# Mutating a nanobody against a DUF3343 domain-containing protein

The target was the DUF3343 domain-containing protein from Mobilibacterium timonense.

Target sequence: MENVSYYILSFDITSVVMEVWQELVATGIKACVMPTPRSVQASCGLSVRFQSSDLQAVREKMDDDFNDVGYKIFMAVKSGGHTSFEPL

Starting nanobody, numbered sequentially along the chain: EVKLVESGGGLVQPGGSLRLSCAASGSVSSVFDMGWYRQTPGKQRDLVADISLNGDTFYGDSVKGRFTISRDNTKNTVYLQMNSLKPEDTAVYYCYGILGSASLYWGQGTQVTVSS

Modelled complex:
Amino acid sequence: MENVSYYILSFDITSVVMEVWQELVATGIKACVMPTPRSVQASCGLSVRFQSSDLQAVREKMDDDFNDVGYKIFMAVKSGGHTSFEPL
Amino acid sequence: EVKLVESGGGLVQPGGSLRLSCAASGSVSSVFDMGWYRQTPGKQRDLVADISLNGDTFYGDSVKGRFTISRDNTKNTVYLQMNSLKPEDTAVYYCYGILGSASLYWGQGTQVTVSS
Repeated sequence: MENVSYYILSFDITSVVMEVWQELVATGIKACVMPTPRSVQASCGLSVRFQSSDLQAVREKMDDDFNDVGYKIFMAVKSGGHTSFEPL
Repeated sequence: EVKLVESGGGLVQPGGSLRLSCAASGSVSSVFDMGWYRQTPGKQRDLVADISLNGDTFYGDSVKGRFTISRDNTKNTVYLQMNSLKPEDTAVYYCYGILGSASLYWGQGTQVTVSS
């Protein structure tokens, strides 16, 4: 089993990224805006990273408040000394 | 409009230390997140470390415990203290900064080479 280091939210449009980040932080989730990895095929170049332990809380928040936002979740998996991103 | 200037790279022996700096200049009102990626030839950039405006830090697993990221918000500068360097740390290190406008900026990259 490969190690899941963290998750990222990728988005279709940039304007929603900062709003999602703000709401996750307001909920008490440690989240950070980061550059979208090149291996992740997304429409915008920014993603939101969060800890693996927060997956359920993030899913609930996105379903509750951002259910009309185009987003995907990727697992950051460390394998062979580098990180790859796999769709959840 | 915003420029990121990196410094501190170079050649160092295994077990050595380097400190990278990255200063944001230009029309900088606030930089929310700053951090470092690194790239080995033929590979994708890997996240090394980042730090939020409120000081929350994150480290890639391969550098945790050896590298320390810090920032000076009065100078819009981020630092990466790299200790116990290994040949596997050899890469071009890129600084990035993300503004509250959701604008992303990258530095030019600085080479770090760890070799005897």

All structures and effects on binding described here were computed predictions, not measurements.

## 1. A to S at position 102

The A to S mutation at position 102, in CDR3, reduced predicted affinity. The binder's A102 had rested against target M18, and the mutant could not be placed reliably. A polar hydroxyl may be a poor neighbour for that methionine. The starting design remained the current lead.

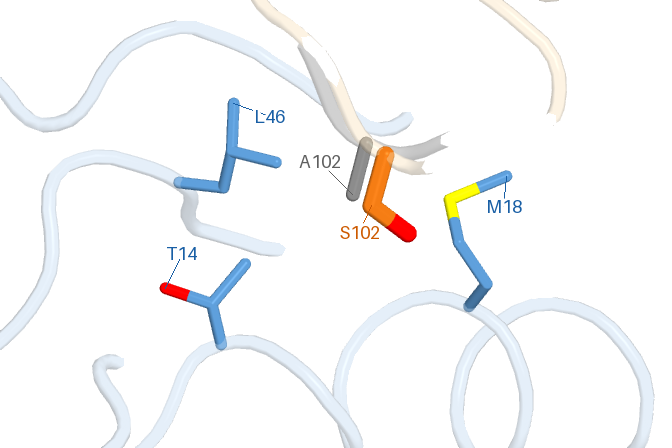
A to S at position 102 near target T14, M18 and L46, with the old side chain gray, the new one orange and target residues blue. Dashes in these pictures mark polar contacts in a single prediction; the text goes by what most predictions agree on, which may be fewer bonds.

## 2. L to A at position 99

With L to A at position 99, modelled binding held steady. This CDR3 leucine had only grazed target M18, so it probably contributed little. Alanine made no lasting contact, although binder F32 gained one with target V33. The mutation was not kept.

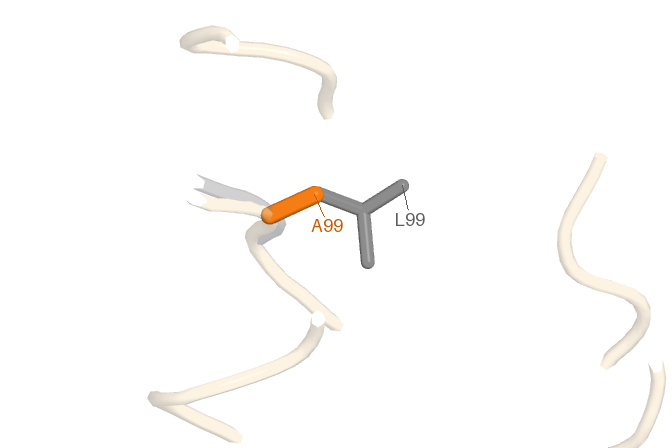
L to A at position 99, with no target residue close enough to draw.

## 3. Y to D at position 96

Following Y to D at position 96, the binder was predicted to bind far less tightly. Its CDR3 tyrosine had lain against target P35, whereas the aspartate variant had no dependable placement. Stripping water from a charge beside a nonpolar proline was probably costly.

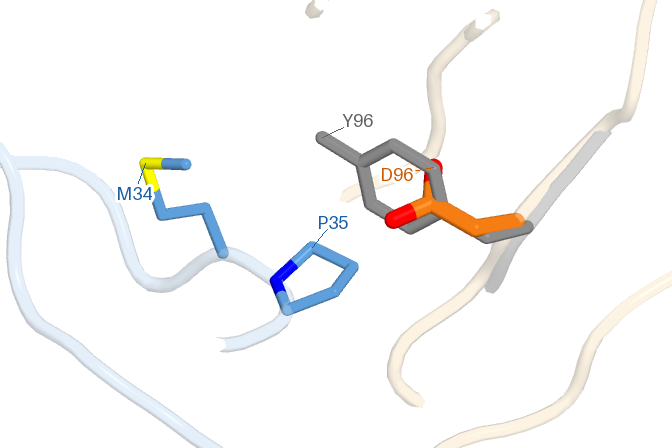
Y to D at position 96, overlaid on the earlier pose, with target M34 and P35.

## 4. L to M at position 104

The L to M mutation at position 104 lowered computed affinity. In CDR3, L104 had nestled against target P35 and L46, and the mutant's binding geometry was uncertain. Methionine is also hydrophobic, so leucine's branched, less flexible shape may have mattered.

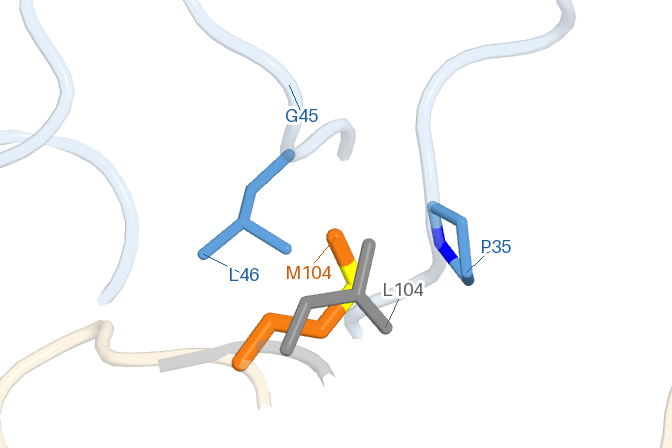
L to M at position 104, with target P35, G45 and L46.

## 5. D to L at position 50

With D to L at position 50, predicted binding deteriorated sharply. The binder's D50, in CDR2, had formed a salt bridge with target R49. Leucine is similar in size but cannot balance the arginine's charge, which may explain why no convincing complex emerged.

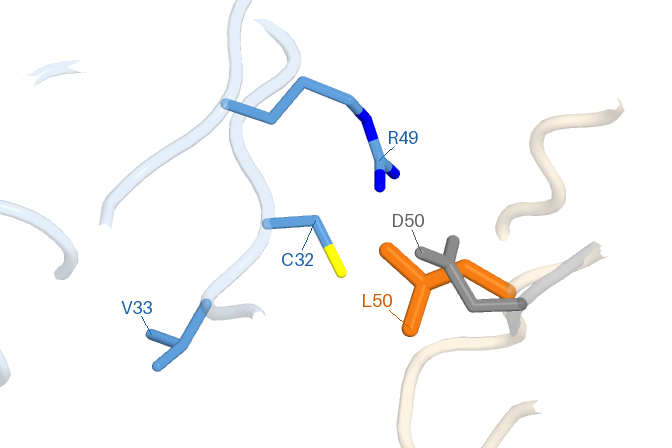
D to L at position 50, overlaid on the earlier pose, with target C32, V33 and R49.

## 6. F to M at position 58

After F to M at position 58, the binder was expected to bind less tightly. Its CDR2 phenylalanine had leaned on target Y6 and R49, while the mutant's position was unresolved. A flat aromatic ring suits both tyrosine and arginine, and flexible methionine probably replaced it poorly.

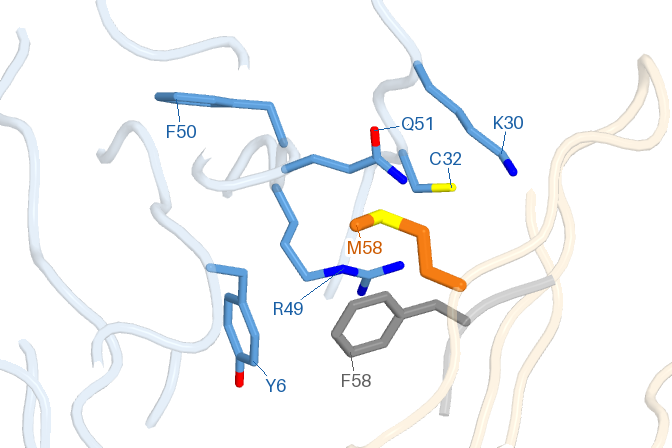
F to M at position 58, with target residues including Y6 and R49.

## 7. A to G at position 102

The A to G mutation at position 102 was neutral for predicted affinity and was not kept. Alanine's contact with target M18 gave way to glancing contacts with T14, M18 and L46. Alongside the serine result, this suggested that losing the methyl group was easier than accommodating a hydroxyl.

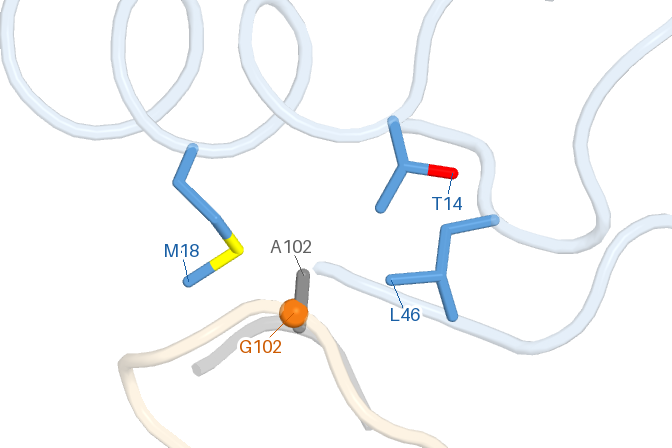
A to G at position 102, with target T14, M18 and L46.

## 8. N to D at position 54

With N to D at position 54, computed binding stayed level with the current lead, which was retained. Neither residue at this CDR2 position touched the target consistently, so the added charge probably stayed in water.

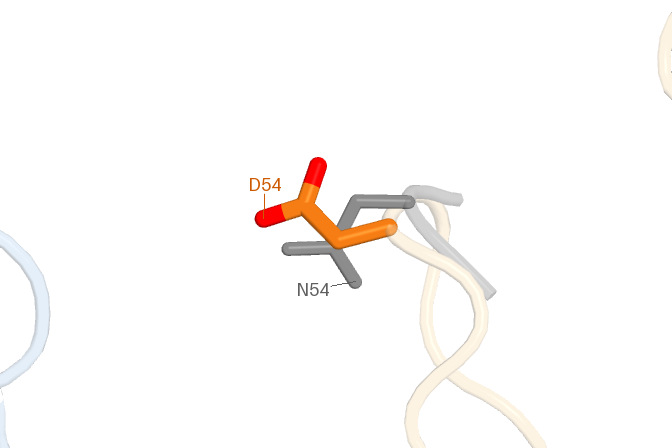
N to D at position 54, with no target residue near enough to show.

## 9. Y to F at position 96

Following Y to F at position 96, the binder was predicted to bind about as tightly as before. Phenylalanine preserved the contact with target P35, suggesting that tyrosine's hydroxyl added little. The current lead was unchanged.

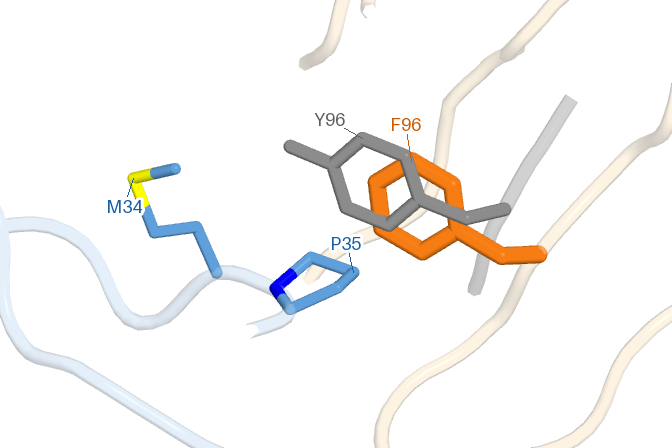
Y to F at position 96, with target M34 and P35.

## 10. Y to W at position 96

The Y to W mutation at position 96 left modelled affinity about the same. The larger ring reached target M34 as well as P35, but the extra contact brought no evident benefit, and the mutation was not kept.

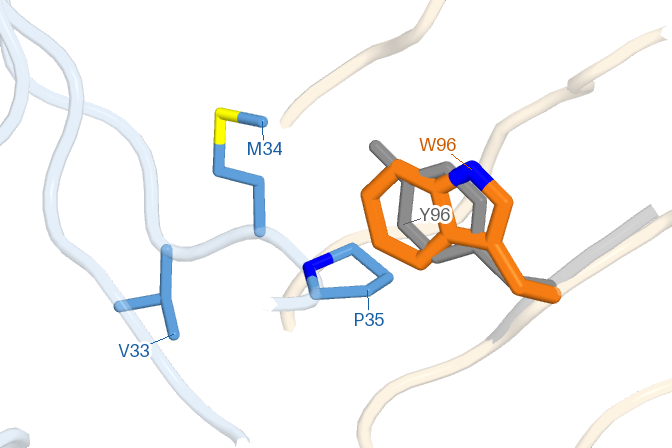
Y to W at position 96, with target V33, M34 and P35.

## 11. L to K at position 104

With L to K at position 104, predicted binding fell steeply, and the complex could not be modelled with confidence. Lysine brought a charge to where leucine had met target P35 and L46. That nonpolar patch apparently tolerated a charge even less than methionine's change of shape.

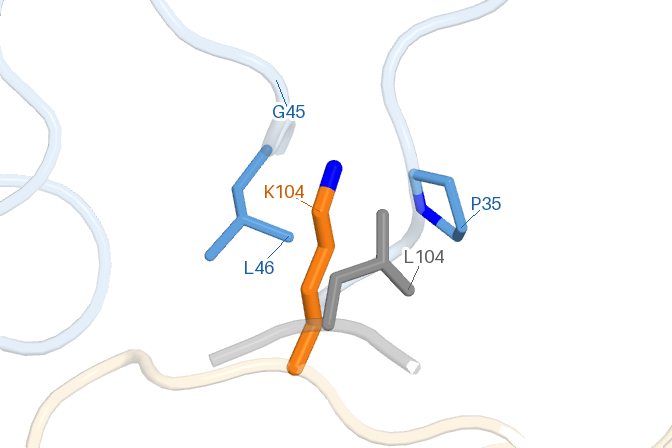
L to K at position 104, with target P35, G45 and L46.

## 12. D to W at position 50

After D to W at position 50, the binder was expected to hold the target less tightly. Tryptophan could not reproduce the salt bridge to target R49. The loss was smaller than with leucine, but without a reliable structure the difference went unexplained.

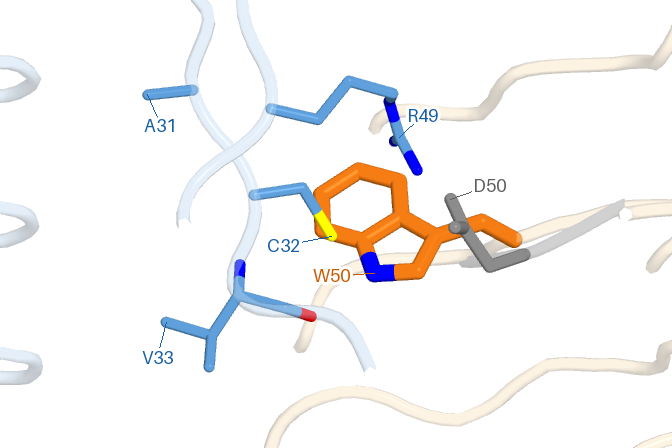
D to W at position 50, overlaid on the earlier pose, with target A31, C32, V33 and R49.

## 13. Y to S at position 96

The Y to S mutation at position 96 enhanced predicted affinity, and this design became the current lead. Serine only brushed target P35, where tyrosine had sat firmly. Elsewhere, the binder's framework Q44 gained hydrogen bonds to the backbone of target R38 and S39 and to the S39 side chain.

A small, uncharged residue may have let the binder settle differently. That would fit the aromatic residues being interchangeable here while charged aspartate fared badly.

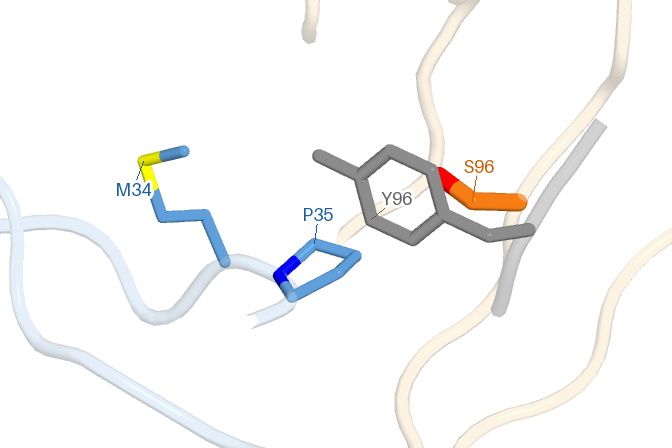
Y to S at position 96, with target M34 and P35.

## 14. D to F at position 33

With D to F at position 33, modelled binding improved, and F33 joined S96 in the current lead. The CDR1 aspartate had touched target C32 and hydrogen-bonded to the backbone of V33. Phenylalanine instead lay against target M18, W21, C32 and V33, while binder F32 lost its contact with M18. Covering this hydrophobic patch probably outweighed the lost hydrogen bond.

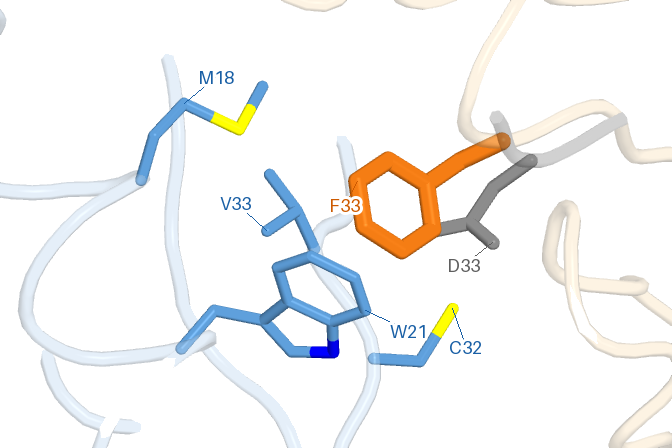
D to F at position 33, with target M18, W21, C32 and V33.

## 15. D to F at position 50

Following D to F at position 50, the binder was predicted to bind much less tightly and had no trustworthy placement. The exchange that had helped at position 33 here removed the charged partner of target R49. An aspartate in a salt bridge seemed much harder to replace than one beside a hydrophobic patch.

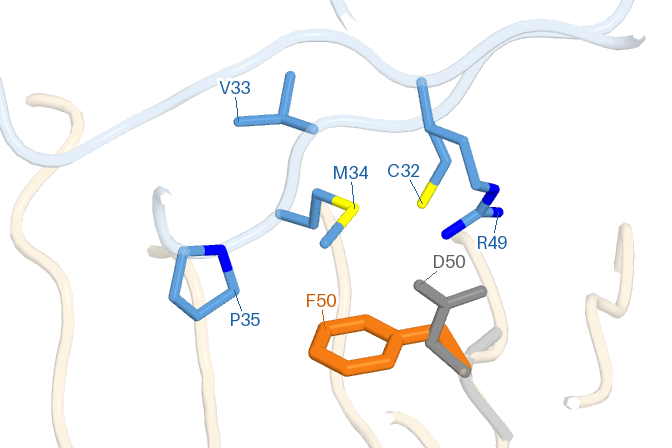
D to F at position 50, overlaid on the earlier pose, with target residues including C32, M34 and R49.

## 16. D to S at position 50

The D to S mutation at position 50 greatly reduced computed affinity and left the binding geometry in doubt. Serine is small and can hydrogen-bond, but cannot form a salt bridge with target R49. Together with the other replacements, this pointed to negative charge as the important property.

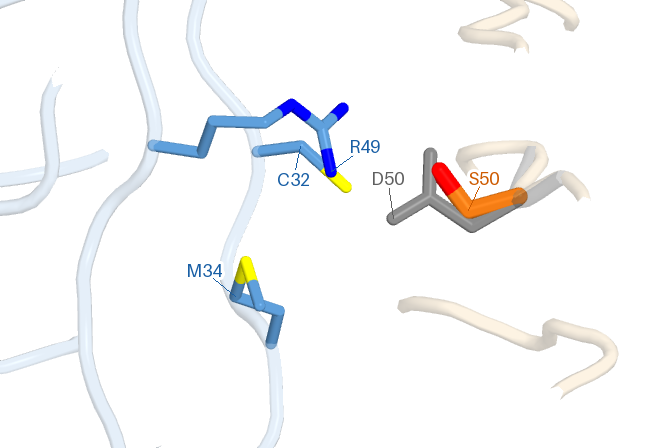
D to S at position 50, overlaid on the earlier pose, with target C32, M34 and R49.

## 17. I to Y at position 98

With I to Y at position 98, predicted binding deteriorated severely. The CDR3 isoleucine had fitted against target V33, M34, P35 and L46. Tyrosine kept L46 and reached M18, but lost the strand from V33 to P35.

Binder D46 also lost a hydrogen bond to target H82, and binder A102 lost contact with M18, although binder D56 gained contact with target K30. The longer ring probably fitted poorly and shifted the wider interface.

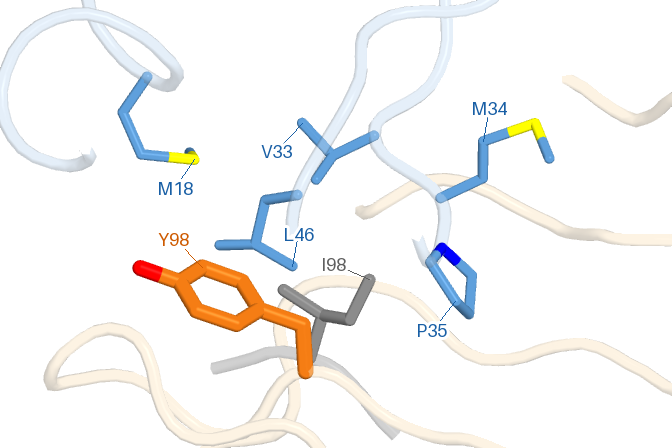
I to Y at position 98, with target M18, V33, M34, P35 and L46.

## 18. G to L at position 100

After G to L at position 100, the binder was expected to bind more tightly, and the mutation was kept. The CDR3 glycine had only skimmed target M18, whereas leucine rested against target W21. The new side chain probably buried more of that tryptophan's nonpolar surface.

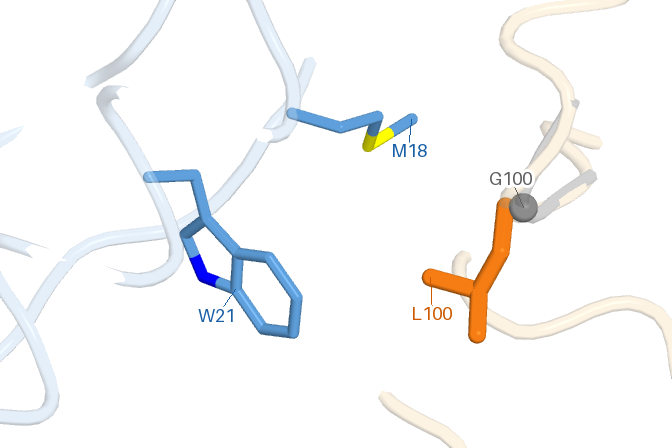
G to L at position 100, with target M18 and W21.

## What this target wants from a binder

The best design combined Y to S at position 96, D to F at position 33 and G to L at position 100. Its predicted binding was far better than the starting nanobody's, and its interface was modelled with confidence.

Final sequence: EVKLVESGGGLVQPGGSLRLSCAASGSVSSVFFMGWYRQTPGKQRDLVADISLNGDTFYGDSVKGRFTISRDNTKNTVYLQMNSLKPEDTAVYYCSGILLSASLYWGQGTQVTVSS

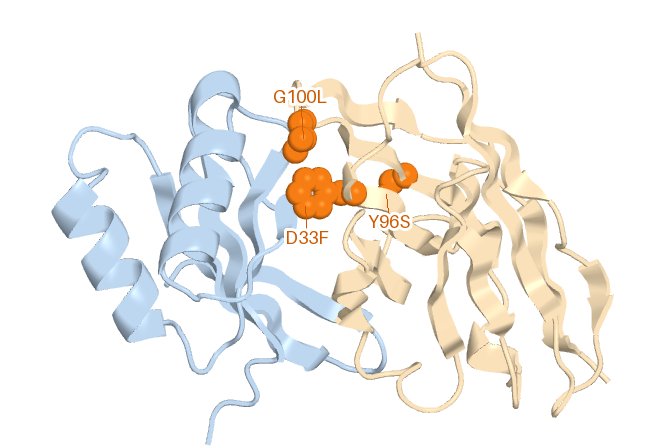
The final complex, with the target pale blue, the binder pale orange and the mutated side chains as orange spheres.

The predictions favored hydrophobic cover for the target's helical M18 and W21, with an aromatic ring at binder position 33 meeting both and leucine at 100 meeting W21. They also favored branched aliphatic residues, binder I98 and L104, against target P35 and L46. Target R49 was best served by a negative charge at binder position 50 and an aromatic ring at 58. At binder position 96, small, uncharged serine did best, accompanied by hydrogen bonds from binder Q44 to the target's R38 and S39 loop.

The predictions disfavored removing the charge of binder D50, placing aspartate at 96 or lysine at 104 beside target P35, and enlarging I98 to tyrosine. Methionine at binder position 58 or 104 and serine at 102 carried smaller but clear predicted costs.